The target was a phytanoyl-CoA dioxygenase from Pseudomonadota, with the sequence: MNTRHQRILSPEQIRDYRDTGYLNLRQVLDPKLLARLIATTERLYDEGRSLQQKSKHYDLEPAHTALAPRIRRISSPTELDSVYVEAAFDSILGDIAADLLGGAVKFYHSKINFKLPHGGAEIGWHQDWPVFPHTNTNLVALSVPLNPSRAINGCLQTIPGSHKLGPRSHWENGIYKLNCNHTMTREDFENVVDNELDVGDVVAHHGLAVHGSSQNRSDTLRTTYIIQYAAADSFAYTAPVVDSIHRNQMVRGEPATHARVETGIIELPPDFSAGYSGIYALQTAGKN

The starting design was a 63-residue minibinder, with the sequence: MEEEIKKLAKRFGNERFSEAVEEFLKEHPELVEELSEMDQRELGLFAFDNLEDPGGKLRKYIR

Computed backbone of the complex, before any changes:
Amino acid sequence: MNTRHQRILSPEQIRDYRDTGYLNLRQVLDPKLLARLIATTERLYDEGRSLQQKSKHYDLEPAHTALAPRIRRISSPTELDSVYVEAAFDSILGDIAADLLGGAVKFYHSKINFKLPHGGAEIGWHQDWPVFPHTNTNLVALSVPLNPSRAINGCLQTIPGSHKLGPRSHWENGIYKLNCNHTMTREDFENVVDNELDVGDVVAHHGLAVHGSSQNRSDTLRTTYIIQYAAADSFAYTAPVVDSIHRNQMVRGEPATHARVETGIIELPPDFSAGYSGIYALQTAGKN
Amino acid sequence: MEEEIKKLAKRFGNERFSEAVEEFLKEHPELVEELSEMDQRELGLFAFDNLEDPGGKLRKYIR
């Protein structure tokens, strides 16, 4: 594991990330590692085809069957194959996260999202930090496309600069929605950016960046390995949404001896220690 | 058709817009296909451009 940090992003790239809350990086992944990620992800998908209901690692669309599998997420793939550990800890991804978070970074969680062809569900507008609030906002998610990601197959959408405006409420009328849809303005929608990516690219988004993705209206699958990192001095207030045996392990730099605490009153998510029903279920919760 | 309208209205993700869209589409079912093809950014812009306040003025869109 490579814990020693060496800066690889240019000052301009770091400024762009700071200013917009996201950063597209072109053709940065080692092709051999990428090929192994793709092959292993296909194997794990095939292993989940016989599931009759969701499990610890697998979330299924309602239409899922063994003959026509529709797996929409694999949670904590680092617990299922070492290639995901290698990618998250020992690849350029760790160096990118460290550059964006100030040098010392730790793993928080990871997941693989499958946005399946012919109506793979949209993910509503949200920020990551309000879902797993930490003592400060130095969180970053890195998205690794394992297929081309396009507007038509539901690529990541971000709102530039939204991370500077603070956290938005993810509760509506006393119901936790896991989205901030009700806070969206016309200006927000005008400024949406589609993050189209090729295999080998990476997009990073800040913990307060407002983001989402539309339905997959295409014949092509959109598979994305997503790793959430935290600055070493950032500590979670609440139970994790995605349990991981790798949580808080150092990726680069040394463990913090102090937490950096941003003061104030913050909104909390529900207590997920009793169970996390998933982003798809929570975003459609409520009778309204 | 009515179930399709409810599903589409829920995609707006804002309860007041969703209710306005549902009511409007019951009177204008010919728009359901067009709106169903929009992504969530396009739907958001559509709602703001065609609803002046909660309660829906979607008839501005149907020019």
């Amino acid at each position: 594991m490579n814990t020693r940090h060496q800066r690889i992003l240019s000052p301009e790239q770091i400024r762009d990330y700071r200013d917009t809350g996201y950063l597209n990086l072109r053709q940065v992944l080692d092709p051999k590692l990428l090929a192994r990620l793709i092959a292993t992800t296909e194997r794990l998908y095939d292993e989940g085809r016989s599931l009759q209901q969701k499990s610890k690692h697998y979330d299924l669309e309602p239409a899922h069957t063994a003959l026509a599998p529709r797996i929409r997420r694999i949670s904590s793939p680092t617990e299922l194959d070492s290639v995901y550990v290698e990618a998250a800890f020992d690849s350029i991804l760790g160096d990118i996260a460290a550059d964006l978070l100030g040098g010392a970074v730790k793993f928080y969680h990871s997941k693989i999202n499958f946005k399946l062809p012919h109506g793979g569900a949209e993910i509503g507008w949200h920020q990551d930090w309000p879902v797993f609030p930490h003592t400060n906002t130095n969180l970053v998610a890195l998205s690794v496309p394992l297929n081309p990601s396009r507007a038509i197959n539901g690529c990541l959408q971000t709102i530039p600069g939204s991370h500077k405006l603070g956290p938005r409420s993810h509760w509506e009328n006393g119901i936790y929605k896991l989205n901030c849809n009700h806070t969206m303005t016309r200006e927000d929608f005008e400024n949406v950016v589609d993050n189209e990516l090729d295999v080998g690219d990476v997009v990073a988004h800040h913990g307060l960046a407002v983001h989402g993705s539309s339905q997959n209206r295409s014949d092509t699958l959109r598979t994305t390995y997503i790793i959430q990192y935290a600055a070493a001095d950032s500590f979670a207030y609440t139970a994790p949404v995605v349990d991981s045996i790798h949580r808080n392990q150092m990726v680069r730099g040394e463990p913090a001896t102090h937490a950096r605490v941003e003061t104030g009153i913050i909104e909390l998510p529900p207590d997920f220690s009793a169970g996390y029903s998933g982003i798809y279920a929570l975003q459609t919760a409520g009778k309204n | 058709m009515e179930e399709e309208i409810k599903k589409l209205a829920k995609r707006f993700g804002n309860e007041r817009f969703s209710e306005a869209v549902e009511e409007f589409l019951k009177e204008h079912p010919e728009l359901v296909e067009e709106l169903s093809e929009m992504d969530q950014r396009e739907l958001g812009l559509f709602a703001f451009d065609n609803l002046e306040d909660p309660g829906g003025k979607l008839r501005k869109y149907i020019r």

The site comprised a helical stretch of the target, including His182, Arg186 and Phe189, and neighbouring loops, notably Glu122 to Trp125 and Gly212 to Arg217. Throughout, residues numbered above 63 belong to the target and the rest to the binder. In the starting design, binder helix 4 presented Gln40 and Arg41 to the loops and Leu45, Phe48 and Asp49 to the helical stretch, while Arg11, Asn14 and Glu15 formed a second patch. All structures and binding effects were computed rather than measured, and may be in error.

The mutation L45E was predicted to be very harmful relative to the starting design, which served as the first reference. Binder Leu45, in helix 4, had rested against target Arg186 and Phe189, and the variant could not be placed reliably on the target. Although glutamate can pair with arginine, the position probably needed a nonpolar side chain to cover the aromatic ring.

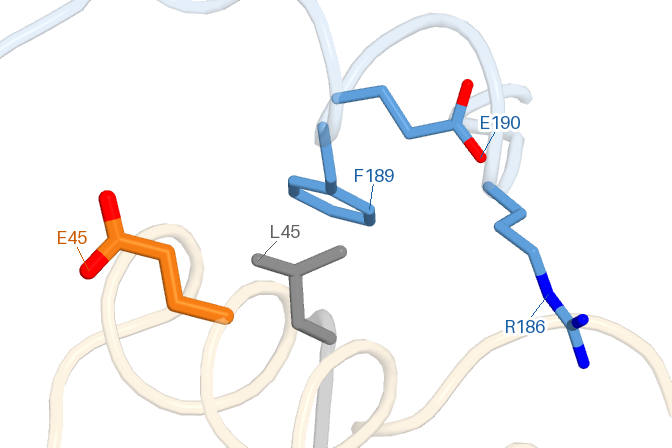
L45E beside target Arg186, Phe189 and Glu190, with the old side chain in gray, the new in orange and target residues in blue. In every panel, a dashed line is a polar contact in that particular model; only those that persist from model to model count as bonds in the text.

The variant L45F+F48Y also underperformed severely in silico. Both original helix 4 residues had contacted target Arg186 and Phe189, with Phe48 reaching Thr185 as well, and no dependable binding mode remained. The larger side chains may have crowded this patch, but their effects were not separated.

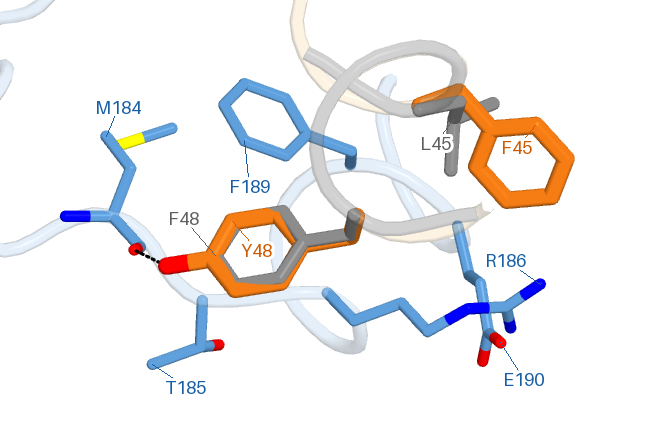
L45F+F48Y with target Met184, Thr185, Arg186 and Phe189.

E37D+Q40M outperformed the reference in silico and replaced it. Binder Gln40 had touched target Trp125 and hydrogen-bonded to the backbone of Ile123 and Ser213. Met40 gave up those two bonds, kept a backbone hydrogen bond to Ser214, and lay against both loops, from Glu122 to Trp125 and from Gly212 to Ser214. In helix 3, Asp37 formed a backbone hydrogen bond to target Arg217, which Glu37 had only grazed. Flexible, nonpolar methionine plausibly filled the space between the loops better, although either mutation could have contributed.

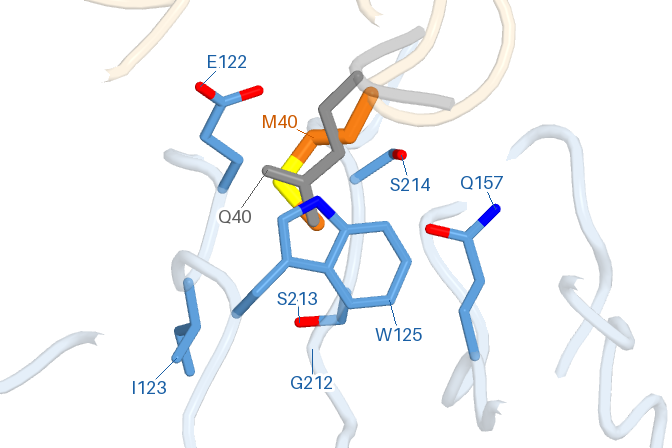
Q40M among target Glu122, Ile123, Trp125 and Gly212 to Ser214.

M40I+R41L was predicted to be strongly harmful. It replaced both the loop-filling methionine and binder Arg41, which had contacted target Val192 and formed a salt bridge with Asp194. The modelled complex became uncertain. A poor fit of the branched isoleucine, loss of the charge pair, or both may have been responsible.

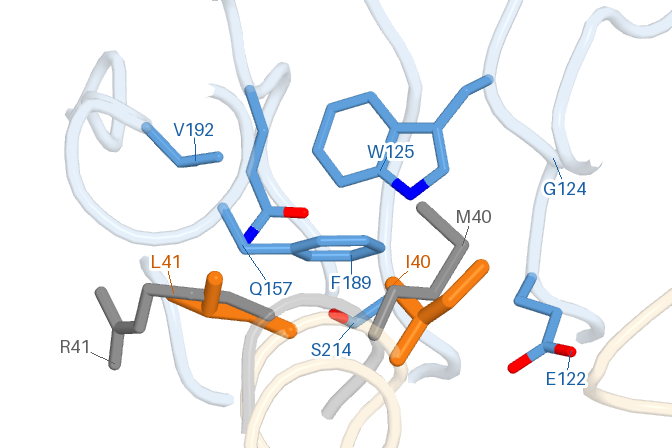
M40I+R41L near target Trp125, Gln157, Val192 and Ser214.

The pair S36D+G55N was predicted to be helpful and was carried forward. Binder Ser36, in helix 3, had made a backbone hydrogen bond to target Gln215, whereas Asp36 only brushed that residue in this model. Loop position 55 made no persistent target contact before or after. The contacts therefore did not explain the gain.

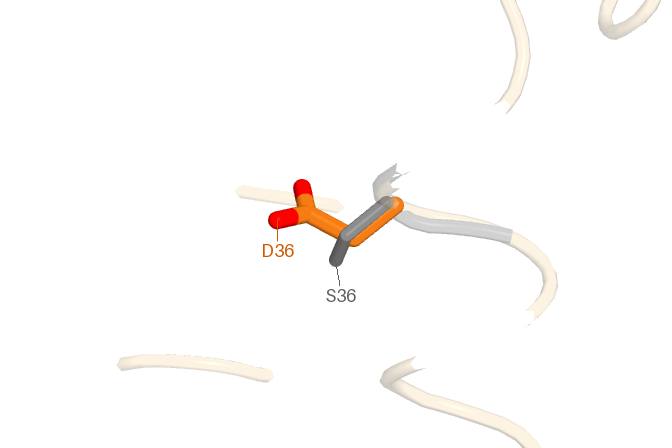
S36D, with no target residue near enough to be drawn.

Adding G13S gave a variant that outperformed in silico and became the reference. Gly13, in the loop after binder helix 1, had only skimmed target Glu172, Asn181 and His182. Ser13 settled against Asn181 and formed a backbone-to-backbone hydrogen bond with His182. A small polar side chain probably supplied contact that glycine could not, and may also have stiffened the loop.

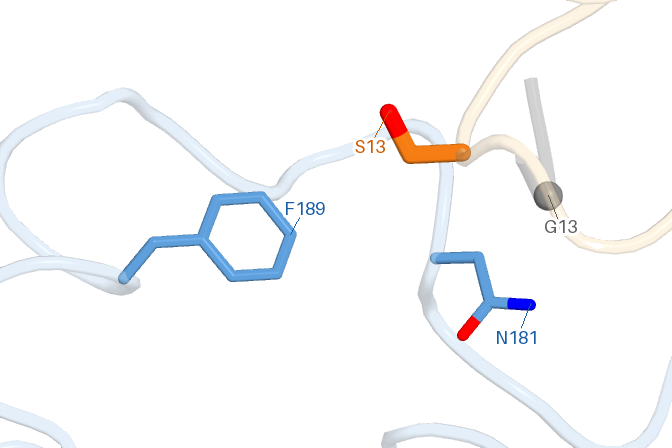
G13S with target Asn181 and Phe189.

M40N underperformed the new reference in silico. Binder Asn40 retained its contact and backbone hydrogen bond with target Ser214 but lost the rest of the methionine's packing across the two loops. Elsewhere, binder Arg11 ceased to lie against Glu122 and approached the like-charged Arg217. This single mutation supported a role for Met40 itself, as the shorter, polar asparagine apparently left the space underfilled.

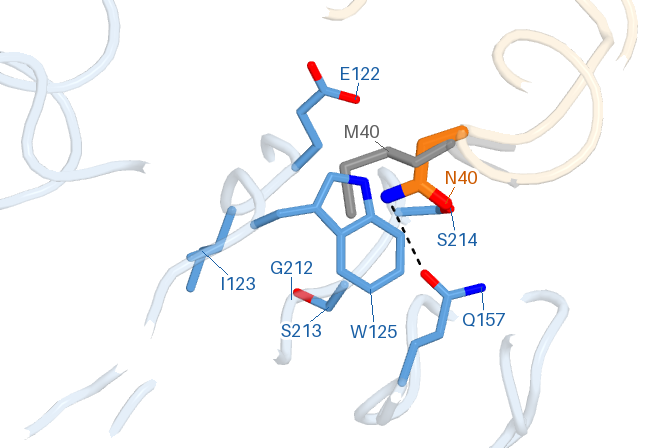
M40N among target Glu122, Ile123, Trp125 and Gly212 to Ser214.

The charge reversal R11D was predicted to be highly harmful. Arg11, in binder helix 1, had lain against target Glu122 in a salt bridge, while Asp11 found no lasting partner. Binder Ser13 and Asn14 also lost their contacts with Asn181 and His182, and new links from Glu15 to target Lys177 and from Asp39 to Gln157 did not compensate. The original charge pair seemed to help hold the adjoining binder loop in position.

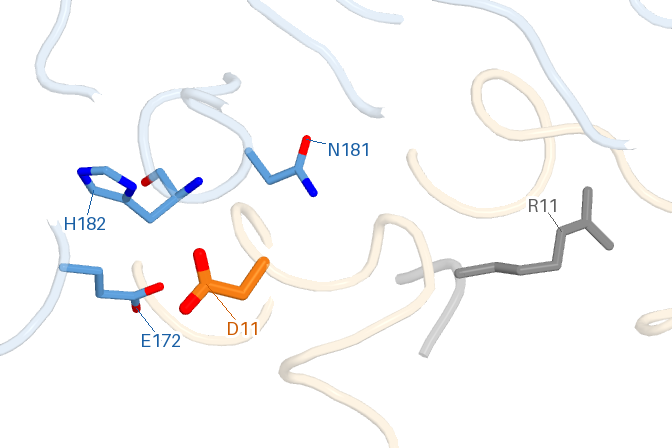
R11D with target Glu172, Asn181 and His182, the old binder superimposed on the new pose.

D49E was predicted to be harmless but brought no clear gain, so Asp49 was retained. Either acid at this helix 4 position formed a salt bridge with target Arg186. In the variant, Arg186 gained a further bridge to binder Asp53 and lost its contact with Leu45. The position appeared to tolerate extra length when the negative charge was kept.

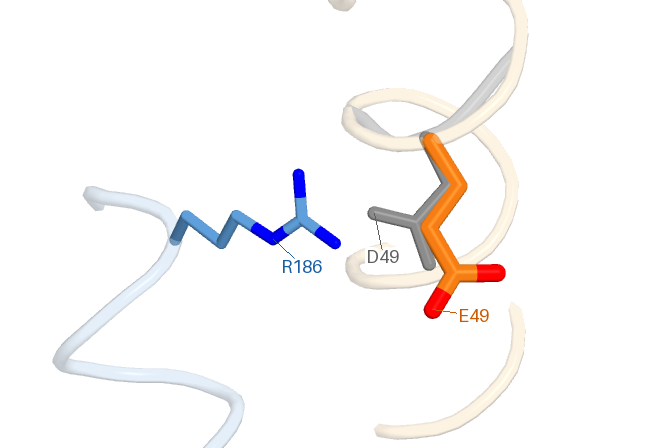
D49E beside target Arg186.

R11A+D36E underperformed by a wide margin in silico. Binder Ala11 lost the salt bridge and packing with target Glu122. Asp36, which in the current reference made a backbone hydrogen bond to Gln215, gave way to a glutamate that merely grazed Arg217. The result agreed with a need for Arg11, although a share for D36E could not be excluded.

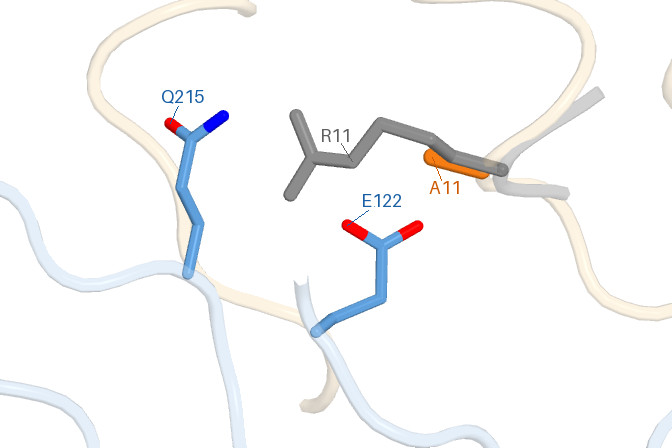
R11A with target Glu122 and Gln215.

For E23D+G44A, the predicted effect was very harmful. Position 23, in binder helix 2, had no stable target contact with either acid. In helix 4, Gly44 had scarcely met target Phe189, and Ala44 pressed against it. The added methyl may have obstructed close approach of the helix, or aspartate, a poorer helix former than glutamate, may have weakened helix 2. The contacts alone did not settle the cause.

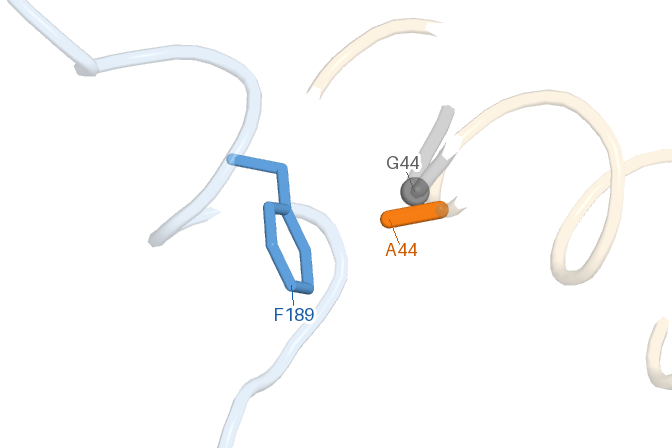
G44A beside target Phe189.

R41W+L45N greatly underperformed in silico. The salt bridge from binder Arg41 to target Asp194 was no longer possible, a polar amide replaced the leucine that had covered Arg186 and Phe189, and no trustworthy arrangement of the complex emerged. Either loss on helix 4 might have sufficed.

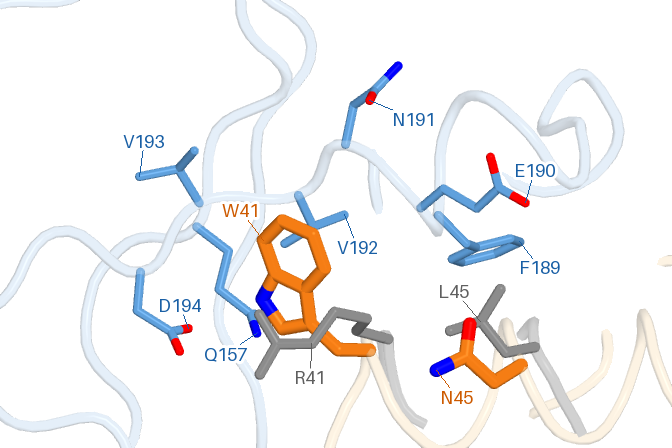
R41W+L45N superimposed on the earlier design's pose, with target Phe189, Val192 and Asp194.

S13T+G44V was likewise predicted to be severely harmful. Binder Ser13 had engaged target Asn181 and His182, and Gly44 had sat at the edge of Phe189, but the variant's placement was too uncertain to assign contacts. Both variants that enlarged position 44 thus fared poorly, suggesting little room there, although neither changed it alone.

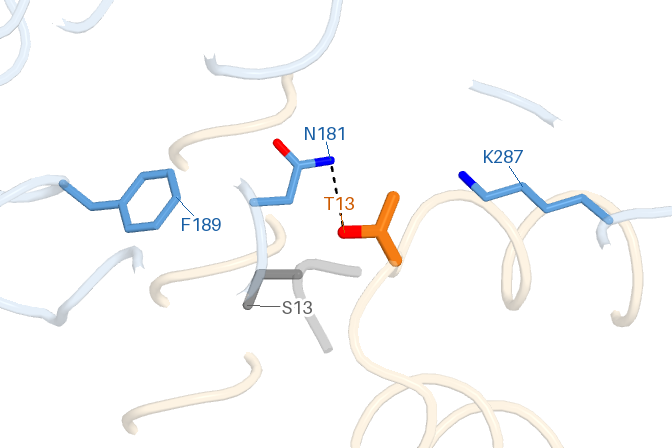
S13T with target Asn181, Phe189 and Lys287.

S13N performed on a par with the reference in silico and was not adopted. Binder Asn13 kept contact with target Asn181 and lacked the backbone bond to His182, instead touching and hydrogen-bonding to Asn179. In helix 3, Asp36 left Gln215 and took over the backbone bond to Arg217 from Asp37. Contact with Asn181, shared by serine and asparagine, may have mattered more than any particular hydrogen bond.

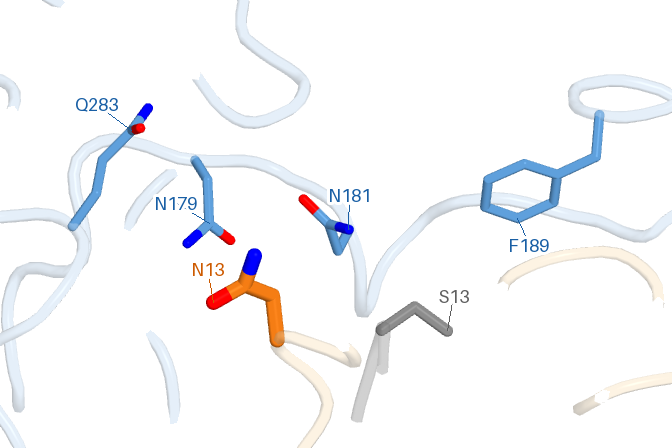
S13N with target Asn179, Asn181 and Phe189.

The best design overall carried G13S+S36D+E37D+Q40M+G55N and far outperformed the starting design in silico, with a confidently modelled interface. Its sequence was: MEEEIKKLAKRFSNERFSEAVEEFLKEHPELVEELDDMDMRELGLFAFDNLEDPNGKLRKYIR

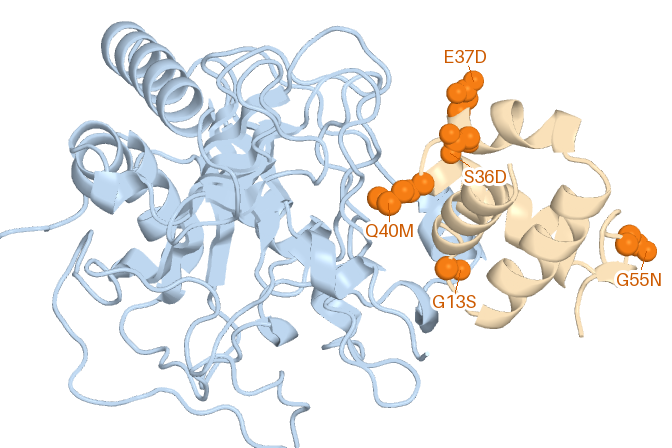
The final complex, with the target in pale blue, the binder in pale orange and side chains that differ from the start as orange spheres.

Taken together, the predictions favored a binder anchored by helix 4, with a long, flexible, nonpolar methionine at position 40 between the target loops bearing Trp125 and Ser214, and with Leu45 and Phe48 over Arg186 and Phe189. Complementary charges surrounded this core: Arg11 for target Glu122, Arg41 for Asp194, and either aspartate or glutamate at position 49 for Arg186. Serine or asparagine suited position 13, beside Asn181. Asp36 and Asp37 contributed backbone hydrogen bonds, but their individual value, like that of Asn55, was not isolated. The predictions disfavored an acid at position 11 or 45 and a short polar side chain at position 40. On the weaker evidence of paired mutations, they also argued against replacing Arg41, enlarging Leu45 and Phe48, or adding a side chain at Gly44.